User: What surface does this minibinder cover on SpoU, the tRNA G18 (ribose-2'-O)-methylase from Brucellaceae?

Reply: It lies across several helices and loops bearing charged, polar and aromatic side chains. All structures and binding effects here are computed estimates that experiments would have to confirm.

User: The target sequence is: MNNQTVNNSVIFINDLADKRLGAYLNIKERDLTGRQSRFIAEGKVVLRVLLQSAQFEAESLLITENKLAGLQDILSICPTHVPVYVVSAENMDQIAGFHVHRGVLAVGIRKTPNDINTLINHMPKNGLMLILCGISNHDNIGSIFRNAAAFEAACVLLDETCCDPLYRKAIRVSVGATLQVPYAHSCQIDDIVKTVAEAGINLIALSPQSTQSLYDLPVEGRTALLLGTEGEGLPNHLLSSLQTARIPMSRRFDSLNVATASGIALSCLSRSSFL

The starting binder is: GKTLKDLLEEFKKMVESGSDDLLAFFDKNEDDLDAVFEKYFGNPNVGEALSEANEMDLSEYGLSEEEIADVYEFGKLYNKAWARYQKRMAEKNQ

Predicted starting complex, target first:
Amino acid sequence: MNNQTVNNSVIFINDLADKRLGAYLNIKERDLTGRQSRFIAEGKVVLRVLLQSAQFEAESLLITENKLAGLQDILSICPTHVPVYVVSAENMDQIAGFHVHRGVLAVGIRKTPNDINTLINHMPKNGLMLILCGISNHDNIGSIFRNAAAFEAACVLLDETCCDPLYRKAIRVSVGATLQVPYAHSCQIDDIVKTVAEAGINLIALSPQSTQSLYDLPVEGRTALLLGTEGEGLPNHLLSSLQTARIPMSRRFDSLNVATASGIALSCLSRSSFL
Amino acid sequence: GKTLKDLLEEFKKMVESGSDDLLAFFDKNEDDLDAVFEKYFGNPNVGEALSEANEMDLSEYGLSEEEIADVYEFGKLYNKAWARYQKRMAEKNQ
Repeated sequence: MNNQTVNNSVIFINDLADKRLGAYLNIKERDLTGRQSRFIAEGKVVLRVLLQSAQFEAESLLITENKLAGLQDILSICPTHVPVYVVSAENMDQIAGFHVHRGVLAVGIRKTPNDINTLINHMPKNGLMLILCGISNHDNIGSIFRNAAAFEAACVLLDETCCDPLYRKAIRVSVGATLQVPYAHSCQIDDIVKTVAEAGINLIALSPQSTQSLYDLPVEGRTALLLGTEGEGLPNHLLSSLQTARIPMSRRFDSLNVATASGIALSCLSRSSFL
Repeated sequence: GKTLKDLLEEFKKMVESGSDDLLAFFDKNEDDLDAVFEKYFGNPNVGEALSEANEMDLSEYGLSEEEIADVYEFGKLYNKAWARYQKRMAEKNQ
């Protein structure tokens, strides 16, 4: 097929049946995460994060021909062993199953999954971590990670029922923060809580039912902030056994999006680090 | 920059004229589409967001009732244009 290879890393592909495109086929209807440890990154900003990551690496890039000139800075940091495939814009849309208006995709892979104990051991003396319970919505996961990156949370621990941070749409919403903030995603919530508590970390559950204001909490020491789903919140057994705090707000309307709550709480608990 | 309503009306005219030049519309309006949809959805792929809009609960995204209606209409028009585009591409590739 393609005899127009400019160098070892740039390959024009005209045939939609080319096997090198396999990981990109119908990504709208497929999810590569989980047991494959692969994911799709999209857009220039996310790809830069991927290409500079210590925990992830690019397996290949796929670029529309008309966007190639605008991506030279990305190509300059792309390792020479990573193939860069180039297709027409029409073929990109056929491959992906939707209009890819930014014209660039990558397949990424995780080098080594994080271990919870390792993440805890690397936590700074006054660091913050997030523990997420049952947050299945990718927009919320992506937004929470974006907040975690902005406020320099040490890590995020997700129970097994959360949306995978490597889900393509979560990565996109996070603007790549899911590829920057260390995380672990494999355990039941009770095991996570037990491990964090045994490490001596101050574990605080956010609950609108708490009588304690978030703003009254100390900012010294290592803190873990536990967040639950918007609808049902955290399981009752956790709320009865843990220290809780609330974000002060109207008693008449006390529904706050979990990603918004995470930003407020992170800002509050990290305020001494940024003043 | 163009508003959500401006973009919707331009797209609607394209679709109602029988055109399926979806690539031209997105290329022409890339910056405005990104700015408008980023406001509501963070960092979306606009084409994918429109394709799924009618399956989403948009009340969680901070849109007014009018904006919700506009996004739903945009999504419906997008899916119509996408179907025409897919049909044309299937015929071209055979």

Binder Glu48 touches the target's Phe98 and forms salt bridges with Arg168, Lys169 and Arg172, while binder Glu52 contacts its Lys28 and Lys169. What do Glu48Ala and Glu52Ala do?

Reply: Predicted affinity falls sharply, and no reliable pose emerges. Losing both acids probably leaves this basic patch without partners. The start remains the working design, against which variants are compared.

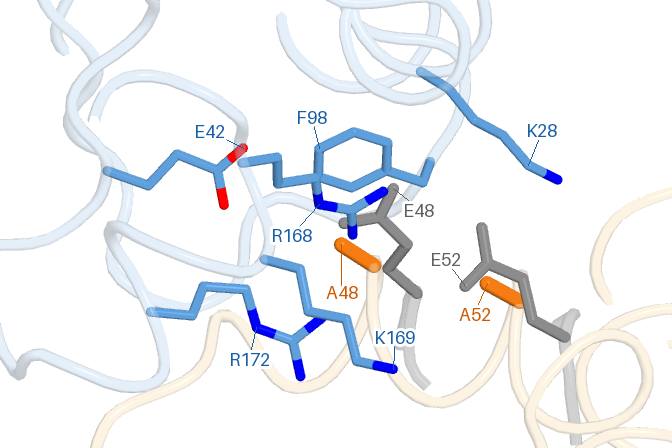
Glu48Ala and Glu52Ala near the target's Lys28, Arg168, Lys169 and Arg172, with old side chains gray, new ones orange and target residues blue. Each close-up shows one of several predicted models, with close polar atoms joined by dashes; a bond that most other predictions lack is treated as absent in the text.

User: What about Glu48Trp alone at that patch?

Reply: It is predicted to be deleterious. The ring rests against the target's Glu42, Phe98 and Arg168, but apparently cannot make up for the lost salt bridges.

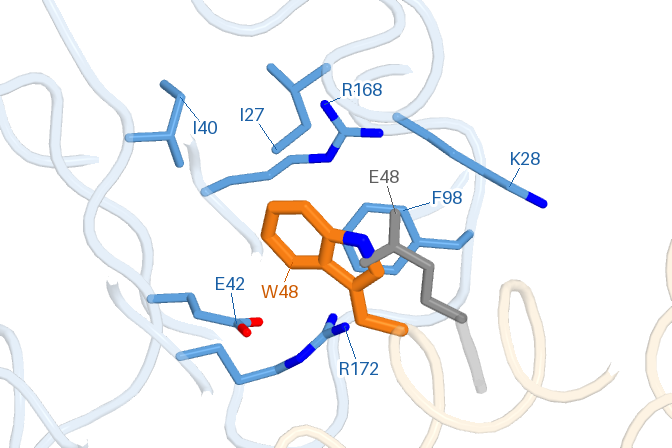
Glu48Trp near the target's Glu42, Phe98 and Arg168.

User: Leu22 sits against the target's His99, and Phe41 grazes its Val173. How do Leu22Asn and Phe41Ile fare?

Reply: Computed binding goes down, with the binder's placement uncertain. Either edit could be responsible.

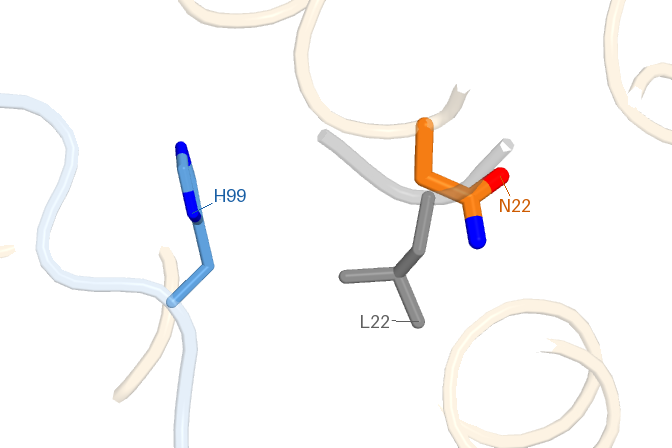
Leu22Asn beside the target's His99.

User: And Gly47Ile with Asp70Glu? Gly47 brushes the target's His99 and His101, while Asp70 has no lasting contact.

Reply: They are predicted to destabilize the complex greatly, leaving no dependable pose. Isoleucine may crowd the histidines, though its effect is not isolated.

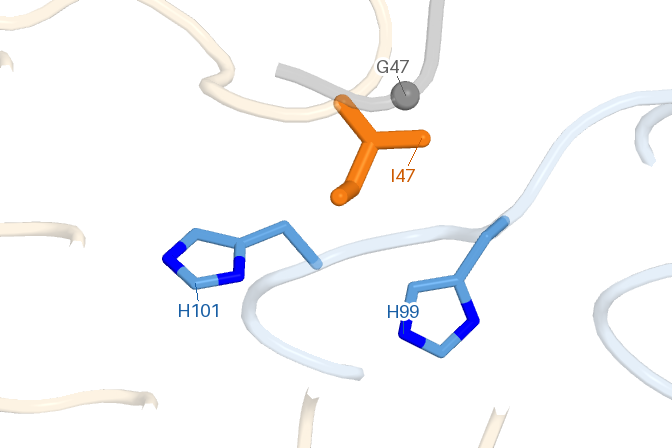
Gly47Ile near the target's His99 and His101.

User: Ala49, in the binder's third helix, makes no steady target contact. Does Ala49Leu matter?

Reply: Predicted affinity rises, and Leu49 joins the working design. It also stays clear of the target, so the contacts do not explain the gain.

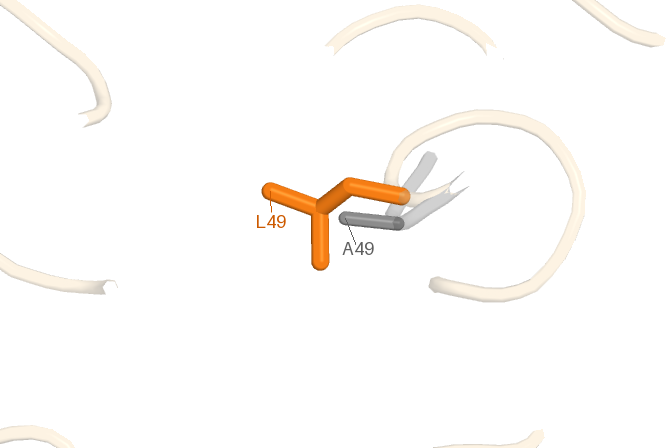
Ala49Leu, with no target residue close enough to draw.

User: Binder Gly42 lacks a regular partner, and Val46 leans on the target's His101. What about Gly42Gln with Val46Ile?

Reply: The pair is predicted to be beneficial and is carried forward. Gln42 hydrogen-bonds to the target's Arg146 and touches Val173, while Ile46 stays against His101. Longer reach, fuller packing or both may help.

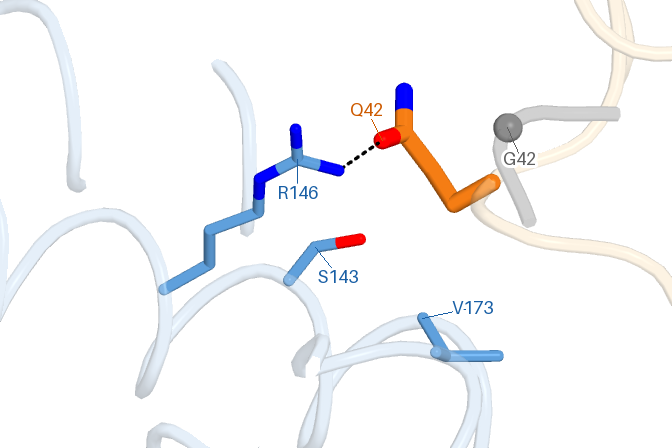
Gly42Gln near the target's Ser143, Arg146 and Val173.

User: Tyr85 hydrogen-bonds to the target's Asp93, and Glu48 still meets the basic patch. What happens with Glu48Leu and Tyr85His?

Reply: Computed binding goes down. Leu48 touches the target's Lys28 and Phe98, while His85 only skims its Glu90 and Gln94. Lost polar contacts at either site could explain it.

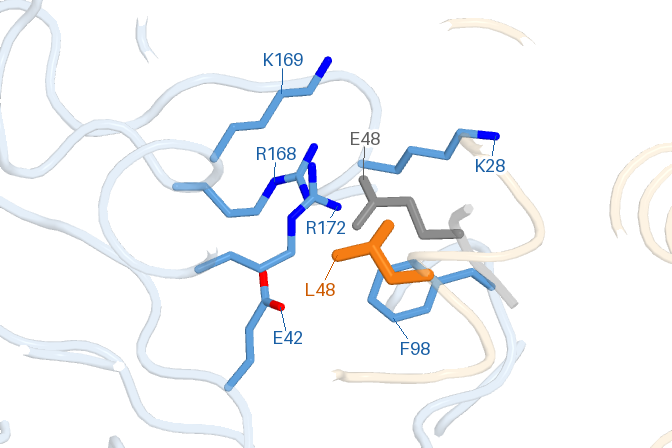
Glu48Leu near the target's Lys28, Phe98 and Arg168.

User: Leu22 now has no steady contact, and Leu23 lies against the target's Ala89 and Glu90. How about Leu22Phe with Leu23Ser?

Reply: Together they are predicted to stabilize the complex, and both enter the working design. Phe22 reaches the target's His99, Ser23 makes only glancing contact, and binder Asp27 gains the target's Asn66 and Lys67. Aromatic packing and a small shift in fit may both contribute.

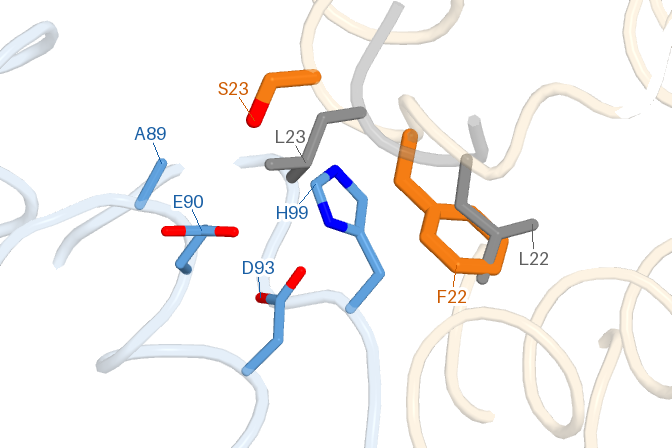
Leu22Phe and Leu23Ser near the target's Ala89, Glu90 and His99.

User: What does Ile46Ala do to the residue resting on the target's His101?

Reply: Predicted affinity falls steeply. Alanine no longer reaches His101, and binder Glu38 and Asn43 lose their links to the target's Arg102. Bulk here seems to support the surrounding interface.

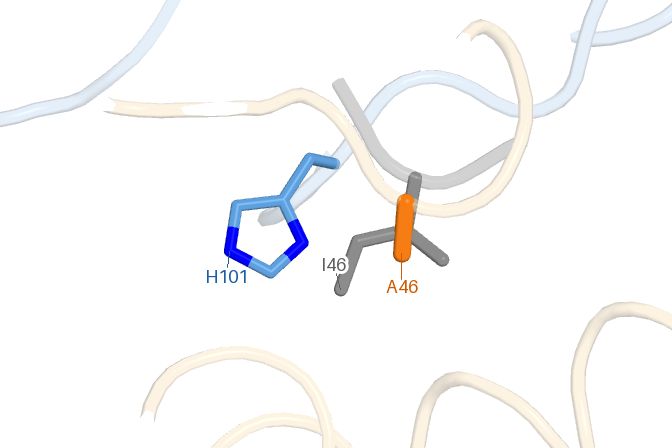
Ile46Ala beside the target's His101.

User: Phe26 touches the target's His99 and His101, and Glu52 pairs with its Lys169. What about Phe26Lys and Glu52Gln?

Reply: They are predicted to be strongly deleterious, and no convincing pose is found. Losing a ring and an acid may both hurt near this basic surface.

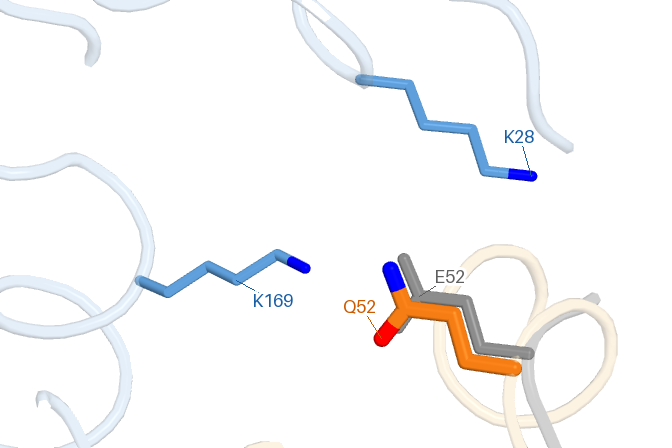
Glu52Gln near the target's Lys28 and Lys169, with the variant laid onto the working design's pose.

User: Asp27 engages the target's Asn66 and Lys67, and Asp34 its His101 and Arg102. How do Asp27Ala and Asp34Lys compare?

Reply: Computed binding drops a long way. Neither replacement holds a contact, and binder Glu30 and Glu38 lose their salt bridges too. The second helix probably needs its negative charge.

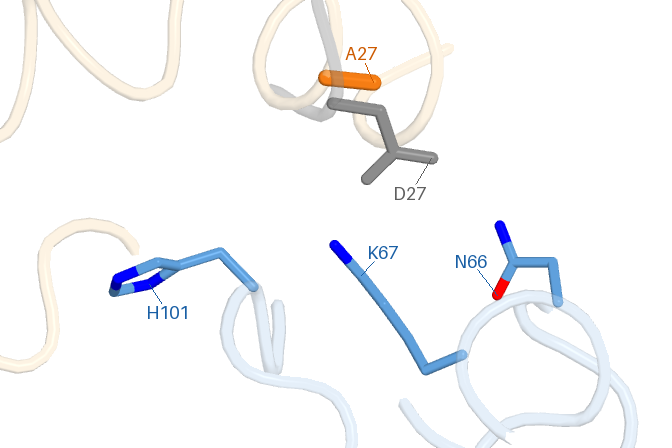
Asp27Ala near the target's Asn66, Lys67 and His101.

User: Next come Asn45Asp and Glu48Asp. Asn45 contacts the target's Glu42, Phe98 and Arg172, beside Glu48's salt bridges.

Reply: The pair is predicted to be neutral, so the working design stands. Asp48 keeps the target's Arg168 and Arg172 but loses Lys169. Asp45 hydrogen-bonds to the target's His101 backbone but sits near its like-charged Glu42. Gains and losses may cancel.

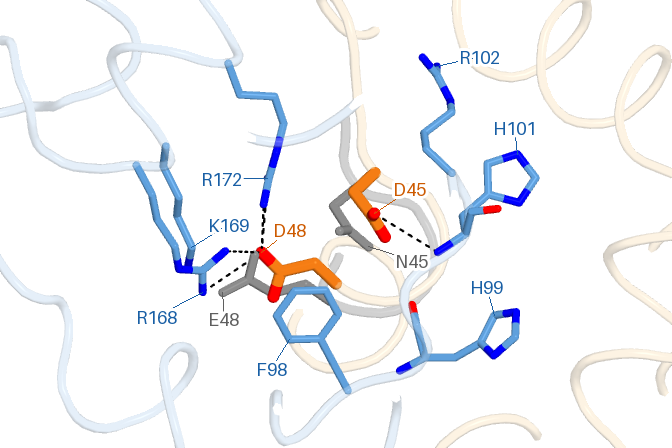
Asn45Asp and Glu48Asp near the target's His101, Arg168 and Arg172.

User: What about Ile46Glu, against the target's His101, with Glu52Asp, against its Lys28 and Lys169?

Reply: Predicted affinity falls greatly. Glu46 hydrogen-bonds to His101, while binder Asp34 loses that bond. Asp52 pairs with both lysines, so burying a charge at 46 is the likelier cause, though unproven.

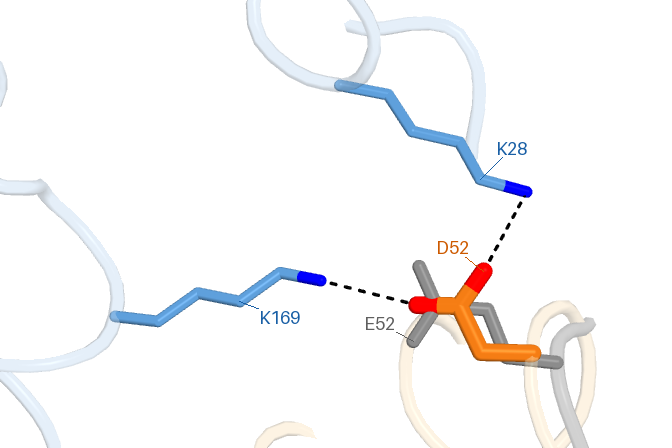
Glu52Asp near the target's Lys28 and Lys169.

User: Ser51 hydrogen-bonds to the target's Lys28, which Glu52 also touches. What do Ser51Glu and Glu52Gln do?

Reply: They are predicted to destabilize the complex. Glu51 forms a salt bridge with Lys28, but Gln52 hardly reaches the target's Lys169. The acid may be better placed at 52.

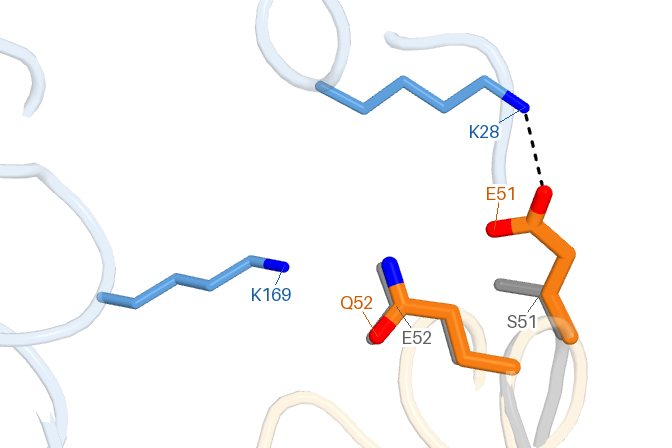
Ser51Glu and Glu52Gln near the target's Lys28 and Lys169.

User: Tyr61 grazes the target's Asp139, and Tyr78 lies against its His99, hydrogen-bonding to the backbone. And Tyr61Arg with Tyr78Glu?

Reply: Computed binding goes far down. Arg61 gains a salt bridge with Asp139, but Glu78 loses touch with the target. Losing the ring at His99 plausibly outweighs the new charge pair.

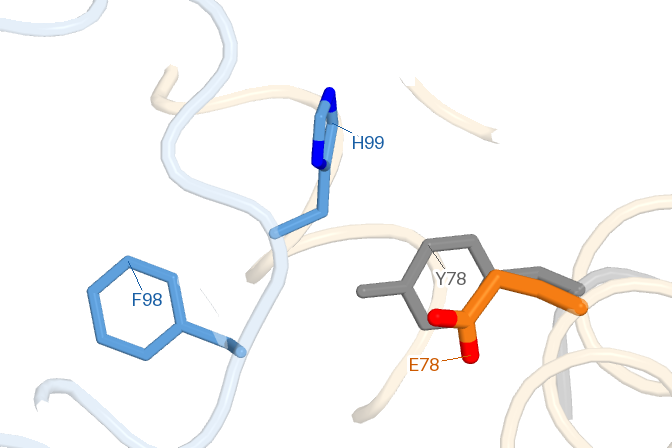
Tyr78Glu near the target's Phe98 and His99.

User: Ser23 brushes the target's Ala89 and His99, and Pro44 its His101, Arg102 and Arg172. What about Ser23Leu with Pro44Tyr?

Reply: This variant is predicted to be highly deleterious. Leu23 meets the target's Ala89 and Glu90, and Tyr44 its Arg172, but binder Phe26, Gln42 and Asn43 lose contacts. Earlier working designs carry Leu23, so suspicion leans toward a loop disturbed by losing proline.

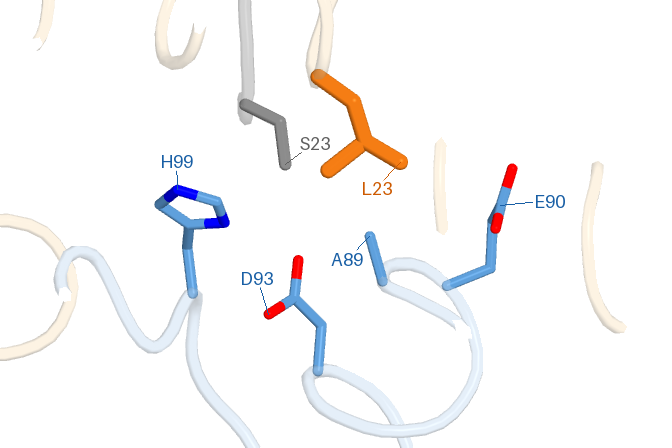
Ser23Leu near the target's Ala89, Glu90 and His99.

User: And Glu48Leu by itself, replacing the acid at the target's Arg168, Lys169 and Arg172?

Reply: Predicted affinity falls markedly. Leucine touches the target's Lys28, Glu42, Phe98 and Arg168 but forms no salt bridges. As with tryptophan, packing seems a poor substitute for charge.

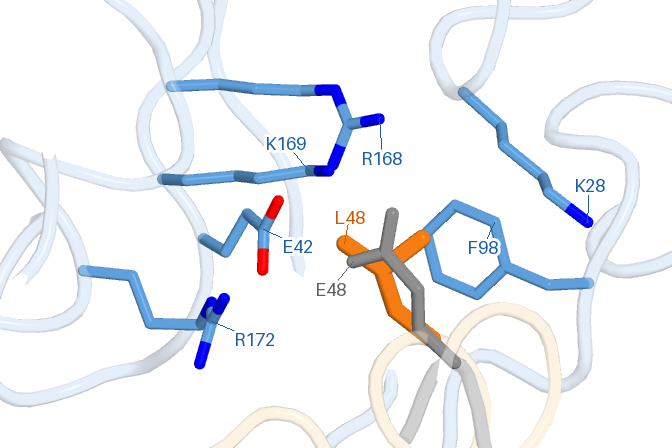
Glu48Leu near the target's Phe98, Arg168, Lys169 and Arg172.

User: Which design is best overall?

Reply: The one carrying Leu22Phe, Leu23Ser, Gly42Gln, Val46Ile and Ala49Leu. Its predicted binding is far better than the start's, with a confidently modelled interface.

Its sequence is: GKTLKDLLEEFKKMVESGSDDFSAFFDKNEDDLDAVFEKYFQNPNIGELLSEANEMDLSEYGLSEEEIADVYEFGKLYNKAWARYQKRMAEKNQ

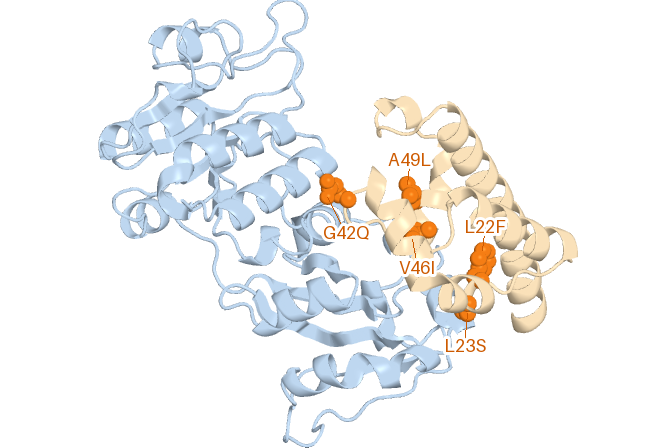
The final complex, with the target pale blue, the binder pale orange and side chains that differ from the start as orange spheres.

User: What does this target want from a binder?

Reply: The predictions favor acids facing its basic residues: binder position 48 at Arg168, Lys169 and Arg172, probably 52 at Lys169, and 27, 30, 34 and 38 toward Lys67 and Arg102. They also favor a branched hydrophobic residue at 46 against the target's His101 and, on evidence from paired edits, aromatics at 22, 26 and 78 around its His99. Binder Gln42 and Asn43 sit near the target's Val173 and Arg172, while Trp82 and Tyr85 cover its Asp93 region. Leu49 is favored without direct contact.

The predictions argue against trading those acids for hydrophobic or basic side chains, or shrinking 46. More tentatively, they disfavor charge at 46, bulk at 47 and replacing Pro44.